# Designing a helical minibinder for a loop-rich site on NosL

A tyrosine sits in a loop of the nitrous oxide reductase accessory protein NosL, with a second tyrosine right beside it. Its ring offers a surface for packing, and its hydroxyl a partner for hydrogen bonds. Here, a 93-residue minibinder laid its first helix across that site.

Target sequence: MFVAKFPGFAAEIRFGDGSSVHFDGAKDMFKYYLNLSRYAPGRKTADIGAVFVTDYYDLTKVNGLSAYYVMGSDVYGPMGRELIPFGSESKARDFRNDHRGTRIIRLRDVTPTLLNQLD

Starting binder: SVEEVERALAKAIVADMETQLAIDKTKYMIRKYQAELAAGGGGNGALLPVLIATSEKEIVALQELQAKIRITIAALEVKLEEEIRKEEERQHQ

The two are predicted to dock like this:
Amino acid sequence: MFVAKFPGFAAEIRFGDGSSVHFDGAKDMFKYYLNLSRYAPGRKTADIGAVFVTDYYDLTKVNGLSAYYVMGSDVYGPMGRELIPFGSESKARDFRNDHRGTRIIRLRDVTPTLLNQLD
Amino acid sequence: SVEEVERALAKAIVADMETQLAIDKTKYMIRKYQAELAAGGGGNGALLPVLIATSEKEIVALQELQAKIRITIAALEVKLEEEIRKEEERQHQ
């Protein structure tokens, strides 16, 4: 029986009504976030109360909308290529250097085209 | 069986991910210790060289463990192909 969970890539969107959606990584979380009309009909960005991702180095929850993400690294998530999240730019820079990441990105850089490159 | 090997492979892949995280966290901590030492050592400055050396030994041990896990993953991948082939043969007889 496989009982271990891998919290290092967990992501979550919490809505103001207390409901939440969980993701195996930031990639799928952002696909959902950028297309609420498809994934959460009747909901808008204003209905989101919090977005969490997991800082890769210290495994703490951080605000997913203000985090730094490394893409193009040699660290894969459970679903393949992934955005690796950090609570600070300095952590992201260290990780990018350690794992040959191609870019450090923020929420404003995330587009459907970018997310499809991770598939 | 195919299912037994799949479960073992999934467990080994999680172990590899956990080991990689431990390595990366320890490397990050070494960088923090080195930065504190360069800045004059702070409150626990006398312990920093020991913490760095201990952490470096931990990384070597974790890398050795990860190498063993990756050998196990490779072996399980081969065994999975074999079990799938056996199951397909049973279904076609």
């Amino acid at each position: 029986m496989f009982v271990a969970k891998f919290p290092g890539f967990a992501a979550e969107i919490r809505f103001g009504d207390g409901s939440s959606v969980h993701f195996d990584g930031a990639k799928d979380m952002f696909k959902y976030y950028l297309n609420l009309s498809r994934y959460a009909p009747g909901r808008k960005t204003a209905d989101i109360g919090a977005v969490f991702v997991t800082d890769y180095y210290d495994l703490t929850k951080v605000n997913g909308l203000s985090a730094y993400y490394v893409m193009g690294s040699d660290v894969y998530g459970p679903m393949g290529r992934e955005l690796i999240p950090f609570g600070s730019e300095s952590k992201a820079r260290d990780f990018r250097n350690d794992h040959r990441g191609t870019r450090i990105i923020r929420l404003r850089d995330v587009t459907p085209t970018l997310l499809n490159q991770l598939d | 069986s195919v299912e037994e090997v799949e479960r073992a492979l999934a467990k080994a892949i999680v172990a590899d991910m956990e080991t990689q995280l431990a390595i990366d966290k320890t490397k990050y901590m070494i960088r923090k210790y080195q930065a504190e030492l360069a800045a004059g050592g702070g409150g626990n400055g006398a312990l920093l060289p020991v913490l760095i050396a201990t952490s470096e030994k931990e990384i070597v041990a974790l890398q050795e463990l990860q190498a063993k896990i990756r050998i196990t993953i490779a072996a399980l991948e081969v065994k999975l192909e074999e079990e799938i082939r056996k199951e397909e043969e049973r279904q076609h007889q």

All structures and binding outcomes were computed, and none was measured in the lab.

The tyrosine is the target's Y56. In the starting model, binder L21 and D24 both touched it. Binder V14, M17 and E18 lay against the loops carrying target F2, F6 and P78, while binder Y28 and R31 reached target K91 and D98. Every mutation below was made in the binder, and each mutant was compared with its parent, the best design up to that point.

## Q20F, D24Y, K25M and K27F

Binder D24 hydrogen-bonded to target Y56 and H99, while Q20, K25 and K27 only grazed the target. The mutant ranked lower and had no reliable pose. Replacing four polar side chains with large, mostly hydrophobic ones may have suited this polar patch poorly.

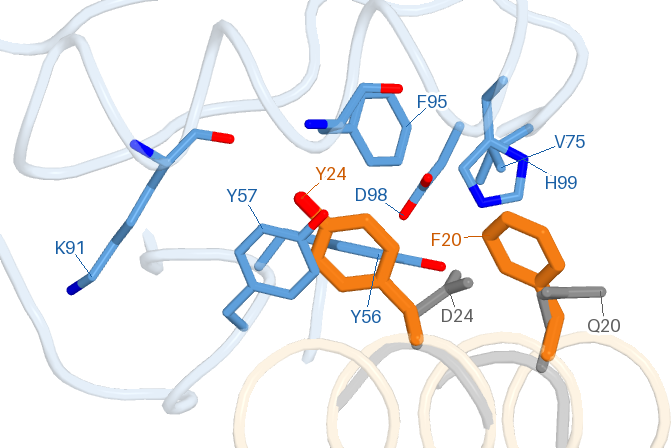
D24Y and Q20F laid onto the parent's pose near target Y56, D98 and H99, with old side chains in gray, new ones in orange and target residues in blue. These views use one predicted model apiece and draw its polar contacts as dashes; only those that persist from model to model count as bonds in the text.

## A10I and Q20N

Binder A10 brushed target F2, and Q20 brushed target Y56 and H99. The calculation disfavored the pair and could not place the binder with confidence. Such light contacts do little to explain the loss.

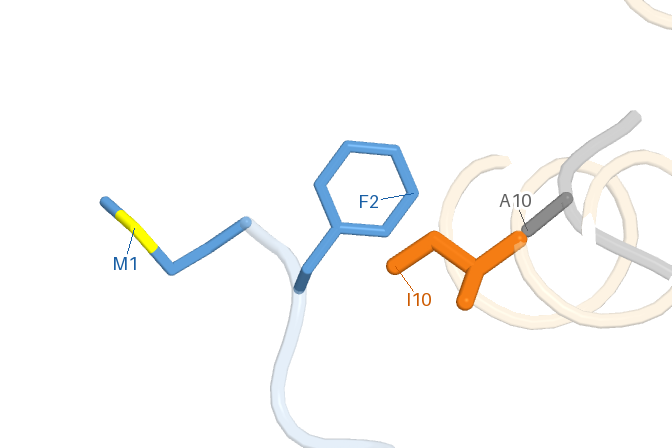
A10I beside target M1 and F2.

## V14T, L21H, T54N and E58K

Binder V14 packed against target F2, and L21 against target F6, Y56 and L59. T54 and E58, on the binder's second helix, had no lasting contact. The modelled interaction got much stronger, and this mutant became the parent.

T14 hydrogen-bonded to the backbone of target K5. H21 kept the leucine's packing partners and added a hydrogen bond to the backbone of target Y56. Binder K25, though unchanged, now engaged target Y57 and formed a salt bridge with target D58. Loops often leave backbone groups unpaired, so side chains that can bond to them are a plausible source of the gain, although no single mutation was isolated.

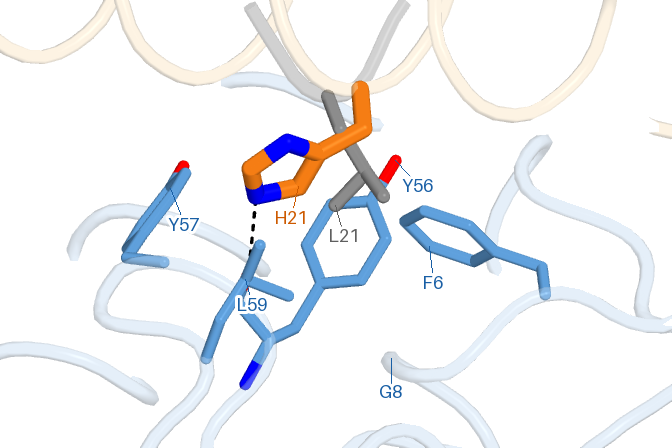
L21H among target F6, Y56, Y57 and L59.

## E3R, T14Y, M17V and K25N

Binder E3 lay against target F2, T14 bonded to the target K5 backbone, M17 packed against target F6 and P78, and K25 paired with target D58. Together, the mutations were predicted to impair binding.

Y14 and N25 preserved the backbone hydrogen bonds, but the D58 salt bridge disappeared. R3 lost touch with the target, and the shorter V17 met target F9 instead of the methionine's partners. Binder A10 and I13 lost contacts too, suggesting that the helix had shifted.

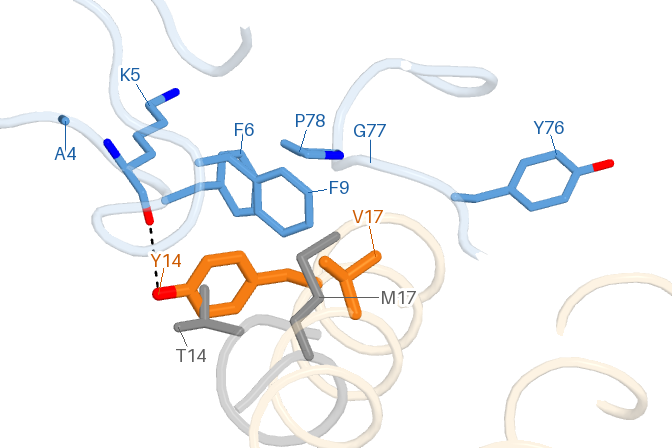
M17V and T14Y near target K5, F6, F9 and P78.

## E56K and E77K

Both glutamates sat on the binder's second helix, without steady target contact. The mutant ranked higher and was carried forward as the parent. Neither lysine made steady contact either, so the interface does not explain the gain. A change in overall charge or in the binder's own fold is one possibility.

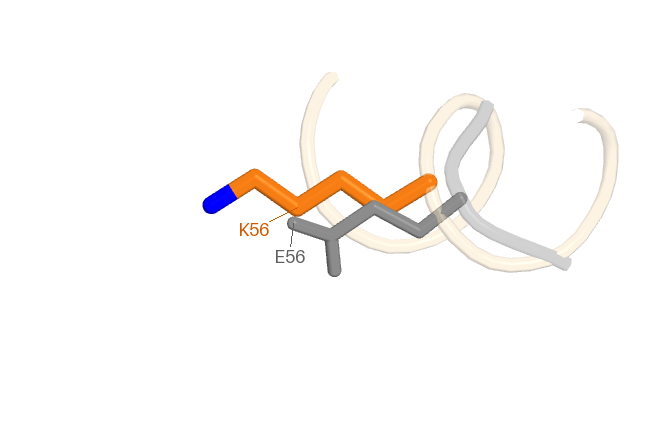
E56K on the binder, with no target residue close enough to be drawn.

## E6D, K27E, Y28V and R31F

Binder E6 skimmed target F2, and Y28 packed against target Y57, K91 and D94. K27 formed a salt bridge with target D98, and R31 with both D94 and D98. Predicted binding fell sharply, leaving no trustworthy pose. The mutant had removed an aromatic ring and both positive charges facing the target's aspartates, and putting a glutamate there probably added repulsion.

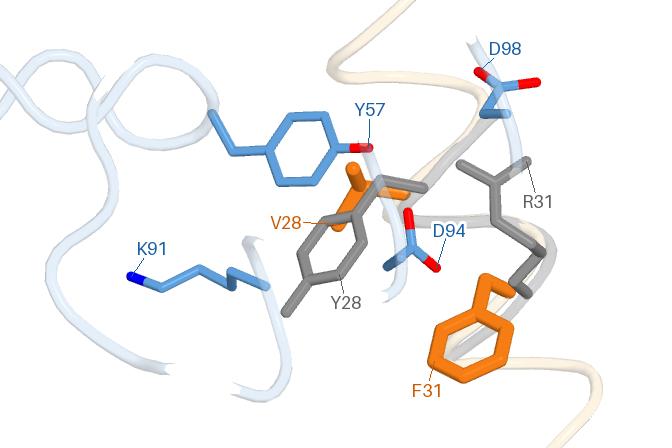
R31F and Y28V laid onto the parent's pose beside target Y57, K91, D94 and D98.

## A10S and D24E

Binder A10 packed against target F2. D24 hydrogen-bonded to target Y56 and H99, close to the like-charged D98. The calculation strongly disfavored these seemingly mild substitutions and found no convincing pose. A longer acid might have pushed its charge nearer D98, and serine is a poorer helix former than alanine, but the two effects could not be separated.

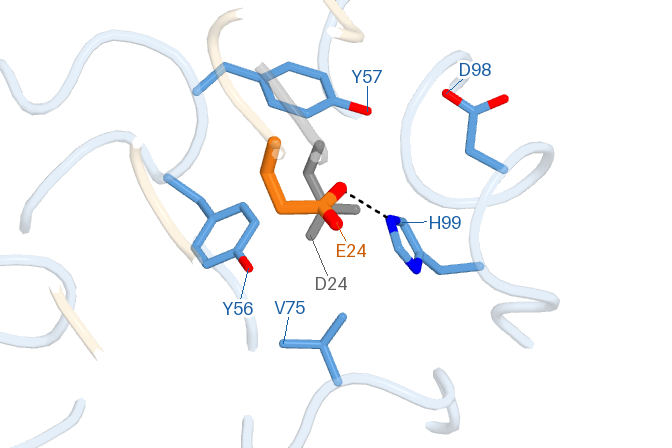
D24E near target Y56, D98 and H99.

## M17L and H21L

Binder M17 nestled among target A4, K5, F6, F9 and P78. H21 packed against target F6, Y56 and L59 and bonded to the backbone of Y56 and Y57. The mutant ranked far lower, and its placement was uncertain. A leucine side chain cannot make the histidine's hydrogen bonds, and its branched shape may fit less well than a flexible methionine at position 17.

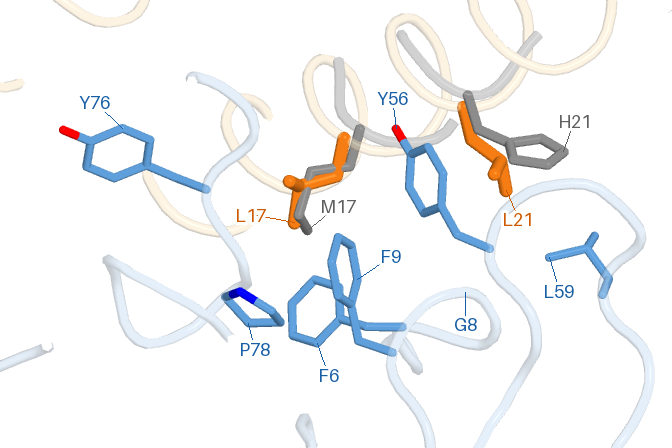
M17L and H21L among target F6, F9, Y56, L59 and P78.

## M17W, E18D, H21R and K58M

Binder M17, E18 and H21 all touched target F6, while binder K58 lay away from the interface. The modelled interaction got weaker.

W17 reached target F6, G8, F9 and Y56 but gave up A4, K5 and P78, and the shorter D18 lost contact. R21 still bonded to the target Y57 backbone, but no longer bonded to Y56 or packed against F6. Binder K25 also lost its backbone hydrogen bond. The larger side chains apparently matched these loops less closely.

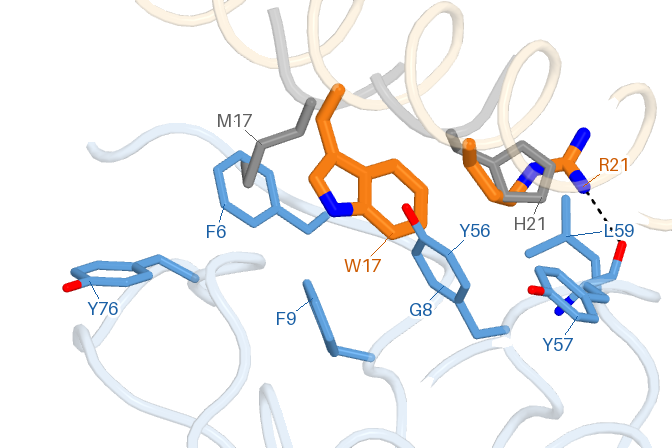
M17W and H21R near target F6, F9, Y56 and Y57.

## L9G and D24Y

Binder L9 had no steady contact, whereas D24 bonded to target Y56 and H99. The ranking was essentially unchanged, and the parent was kept.

Y24 packed against target V75 and H99, and binder L76 and K77 picked up target F2, while M17 lost target A4 and K5. New packing and the removal of a charge near D98 may have offset the lost bonds. D24Y was thus tolerated here, unlike in the first mutant, where its background and companions differed.

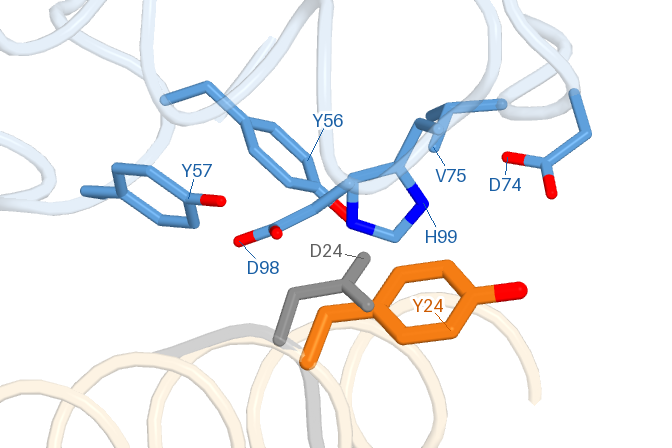
D24Y beside target Y56, V75 and H99.

## A10F, H21L, D24W and Y28L

Binder A10 touched target F2, H21 and D24 bonded to target Y56, and Y28 rested against target Y57, K91 and D94. This set was predicted to impair binding severely, and no dependable pose emerged. Losing the polar links at positions 21 and 24 together with the tyrosine ring may have cost more than added hydrophobic bulk could repay.

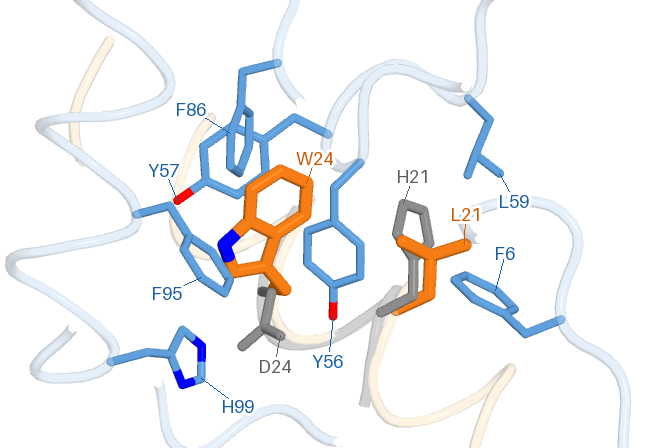
D24W and H21L laid onto the parent's pose near target F6, Y56, L59 and H99.

## E18M and Q20M

Binder E18 packed against target F6, and Q20 lightly touched target Y56 and H99. The double mutant ranked much lower.

M18 still met F6, and M20 found target V75. Elsewhere, however, binder T14 lost its backbone hydrogen bond and M17 lost target A4 and K5. The helix may have settled less snugly against that loop, though why the drop was so large is unclear.

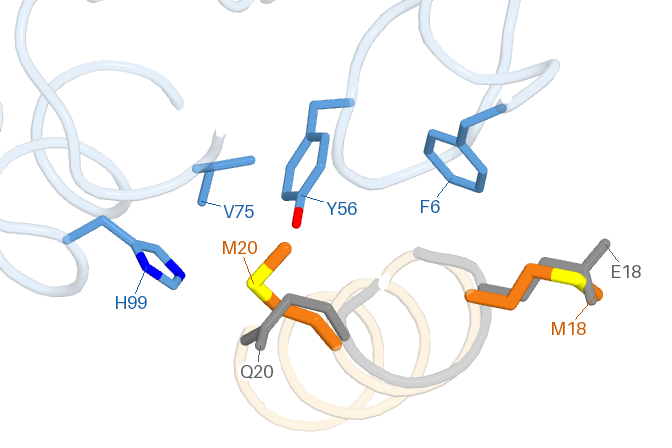
Q20M and E18M near target F6, Y56, V75 and H99.

## A10R, E18Q, D24S and K25R

Binder A10 and E18 packed against target F2 and F6, respectively. D24 bonded to target Y56 and H99, and K25 engaged target Y57 and D58. The calculation showed no real preference, so the parent stayed.

R10 touched target F2 and A4, and Q18 kept F6. S24 retained the H99 hydrogen bond without a charge, and R25 retained the D58 salt bridge. The backbone bonds from positions 14 and 25 and the K27 salt bridge were lost, so gains and losses may have cancelled.

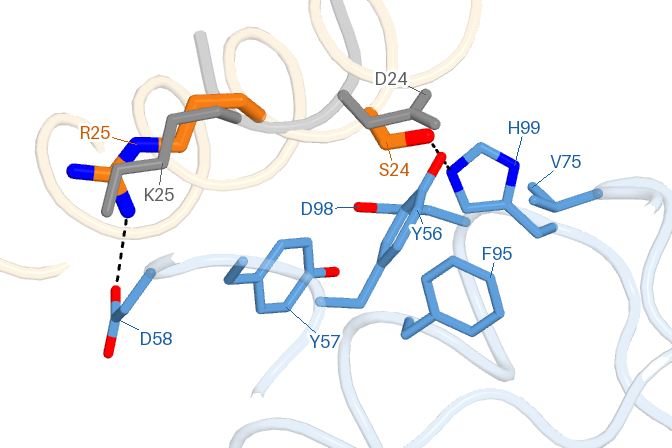
D24S and K25R near target Y56, D58 and H99.

## E18I and Y28I

Binder E18 lay against target F6, and Y28 spanned target Y57, K91 and D94. The modelled interaction became far weaker.

I18 kept its contact, but I28 no longer reached K91, and binder K27 lost its salt bridge to target D98. Isoleucine probably could not cover the same surface as tyrosine. Adding two beta-branched residues may also have strained the helix.

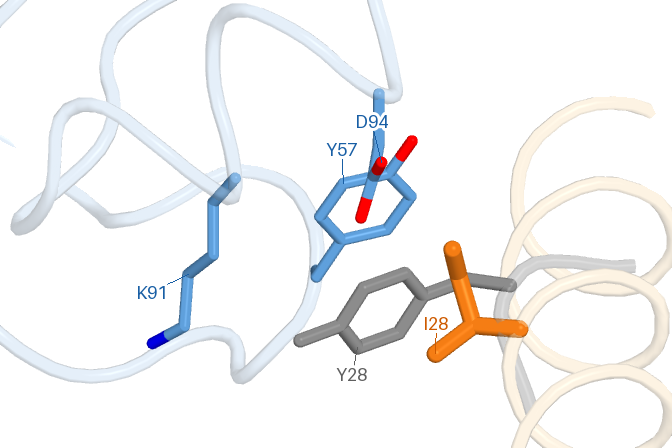
Y28I beside target Y57, K91 and D94.

## V5A, E6D, I30K and K32Q

Of these binder residues, only E6 reached the target, making glancing contact with F2. The mutations were predicted to improve binding, and the mutant became the parent.

Binder D6 packed against target M1 and F2 and hydrogen-bonded to the F2 backbone, while the other three positions stayed out of contact. The shorter acid may have been better placed to catch the target's N-terminus. E6D was never tested alone, however, and had appeared in a disfavored mutant alongside K27E, Y28V and R31F.

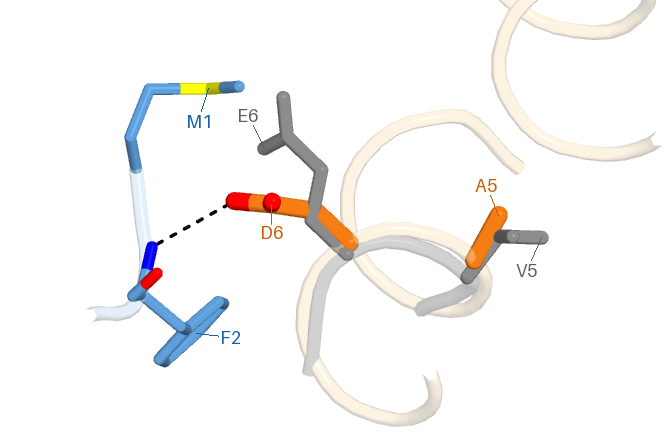
E6D and V5A near target M1 and F2.

## E3Q, I13R, K27D and Y28F

Binder E3 and I13 packed against target F2 and A4, respectively. K27 paired with target D98, and Y28 touched target Y57, K91 and D94. The mutant was heavily disfavored and lacked a credible pose. Charge reversal opposite D98 is a likely contributor, though the lost tyrosine hydroxyl or the arginine at a hydrophobic contact could also have mattered.

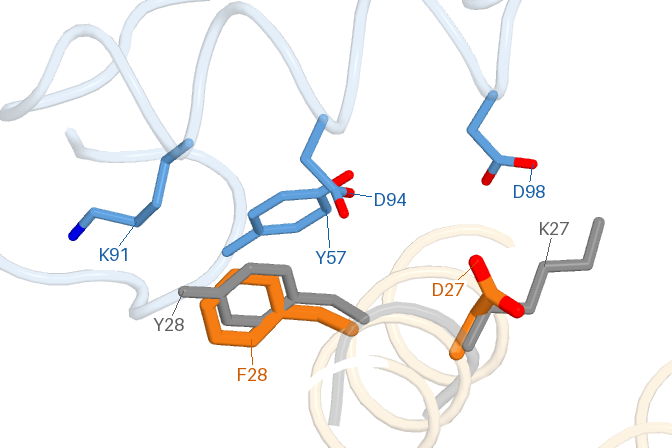
Y28F and K27D laid onto the parent's pose near target Y57, K91, D94 and D98.

## E3K, R7I, I13Q and Q20D

Binder E3 and R7 lay against target F2, I13 against target A4, and Q20 at the fringe of target Y56 and H99. The ranking dropped steeply, and the binder's position was left unresolved. Disturbed packing along the target's N-terminal loop may have contributed, as may an extra acid one turn from binder D24.

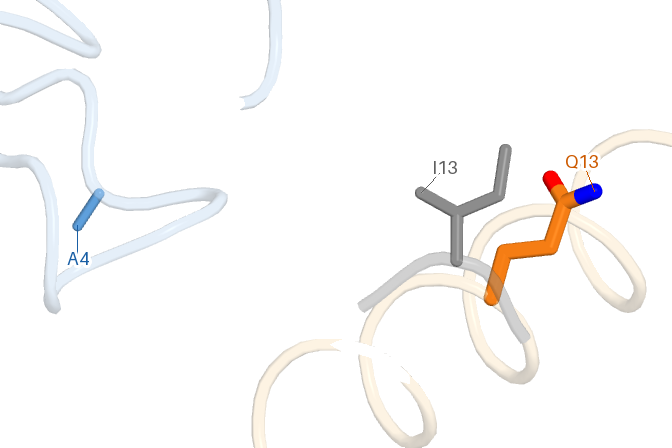
I13Q beside target A4.

## The best design

The V5A, E6D, I30K and K32Q mutant was the best overall. It also carried V14T, L21H, T54N, E58K, E56K and E77K, ranked far above the starting binder and had a confidently predicted interface.

Final binder: SVEEADRALAKAITADMETQHAIDKTKYMKRQYQAELAAGGGGNGALLPVLIANSKKKIVALQELQAKIRITIAALKVKLEEEIRKEEERQHQ

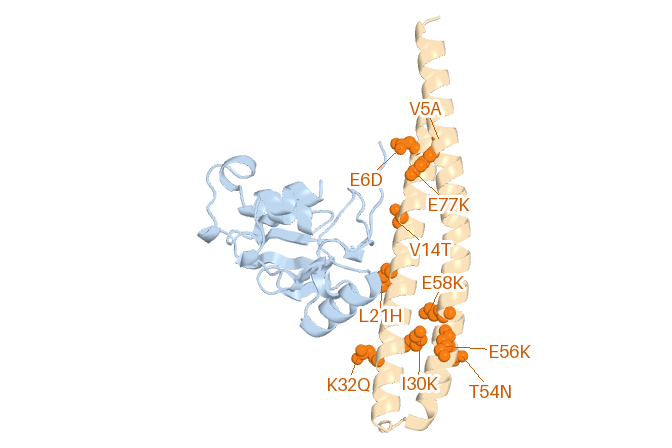
The final complex, with the target in pale blue, the binder in pale orange and side chains that differ from the start as orange spheres.

## What this target wants from a binder

The predictions favor a helix that combines close packing with hydrogen bonds to the target's loop backbone. At the center, that means binder H21 against target Y56 and Y57, T14 at target K5, and a flexible M17 among target A4, F6, F9 and P78. Near the target's N-terminus, they favor binder D6 at F2 and I13 at A4.

At the other end, they favor binder Y28 across target Y57, K91 and D94, with positive side chains at positions 25, 27 and 31 facing target D58, D94 and D98. Position 24 has some latitude: serine and tyrosine each appeared in a mutant that matched its parent, although glutamate and tryptophan appeared only in strongly disfavored ones.

The calculations argue against acids at position 27 and against extra hydrophobic bulk at the expense of polar contacts. Every mutant that replaced M17, H21, Y28 or even the lightly touching Q20 ranked lower. Because mutations always came in groups, these preferences remain inferences about predicted binding.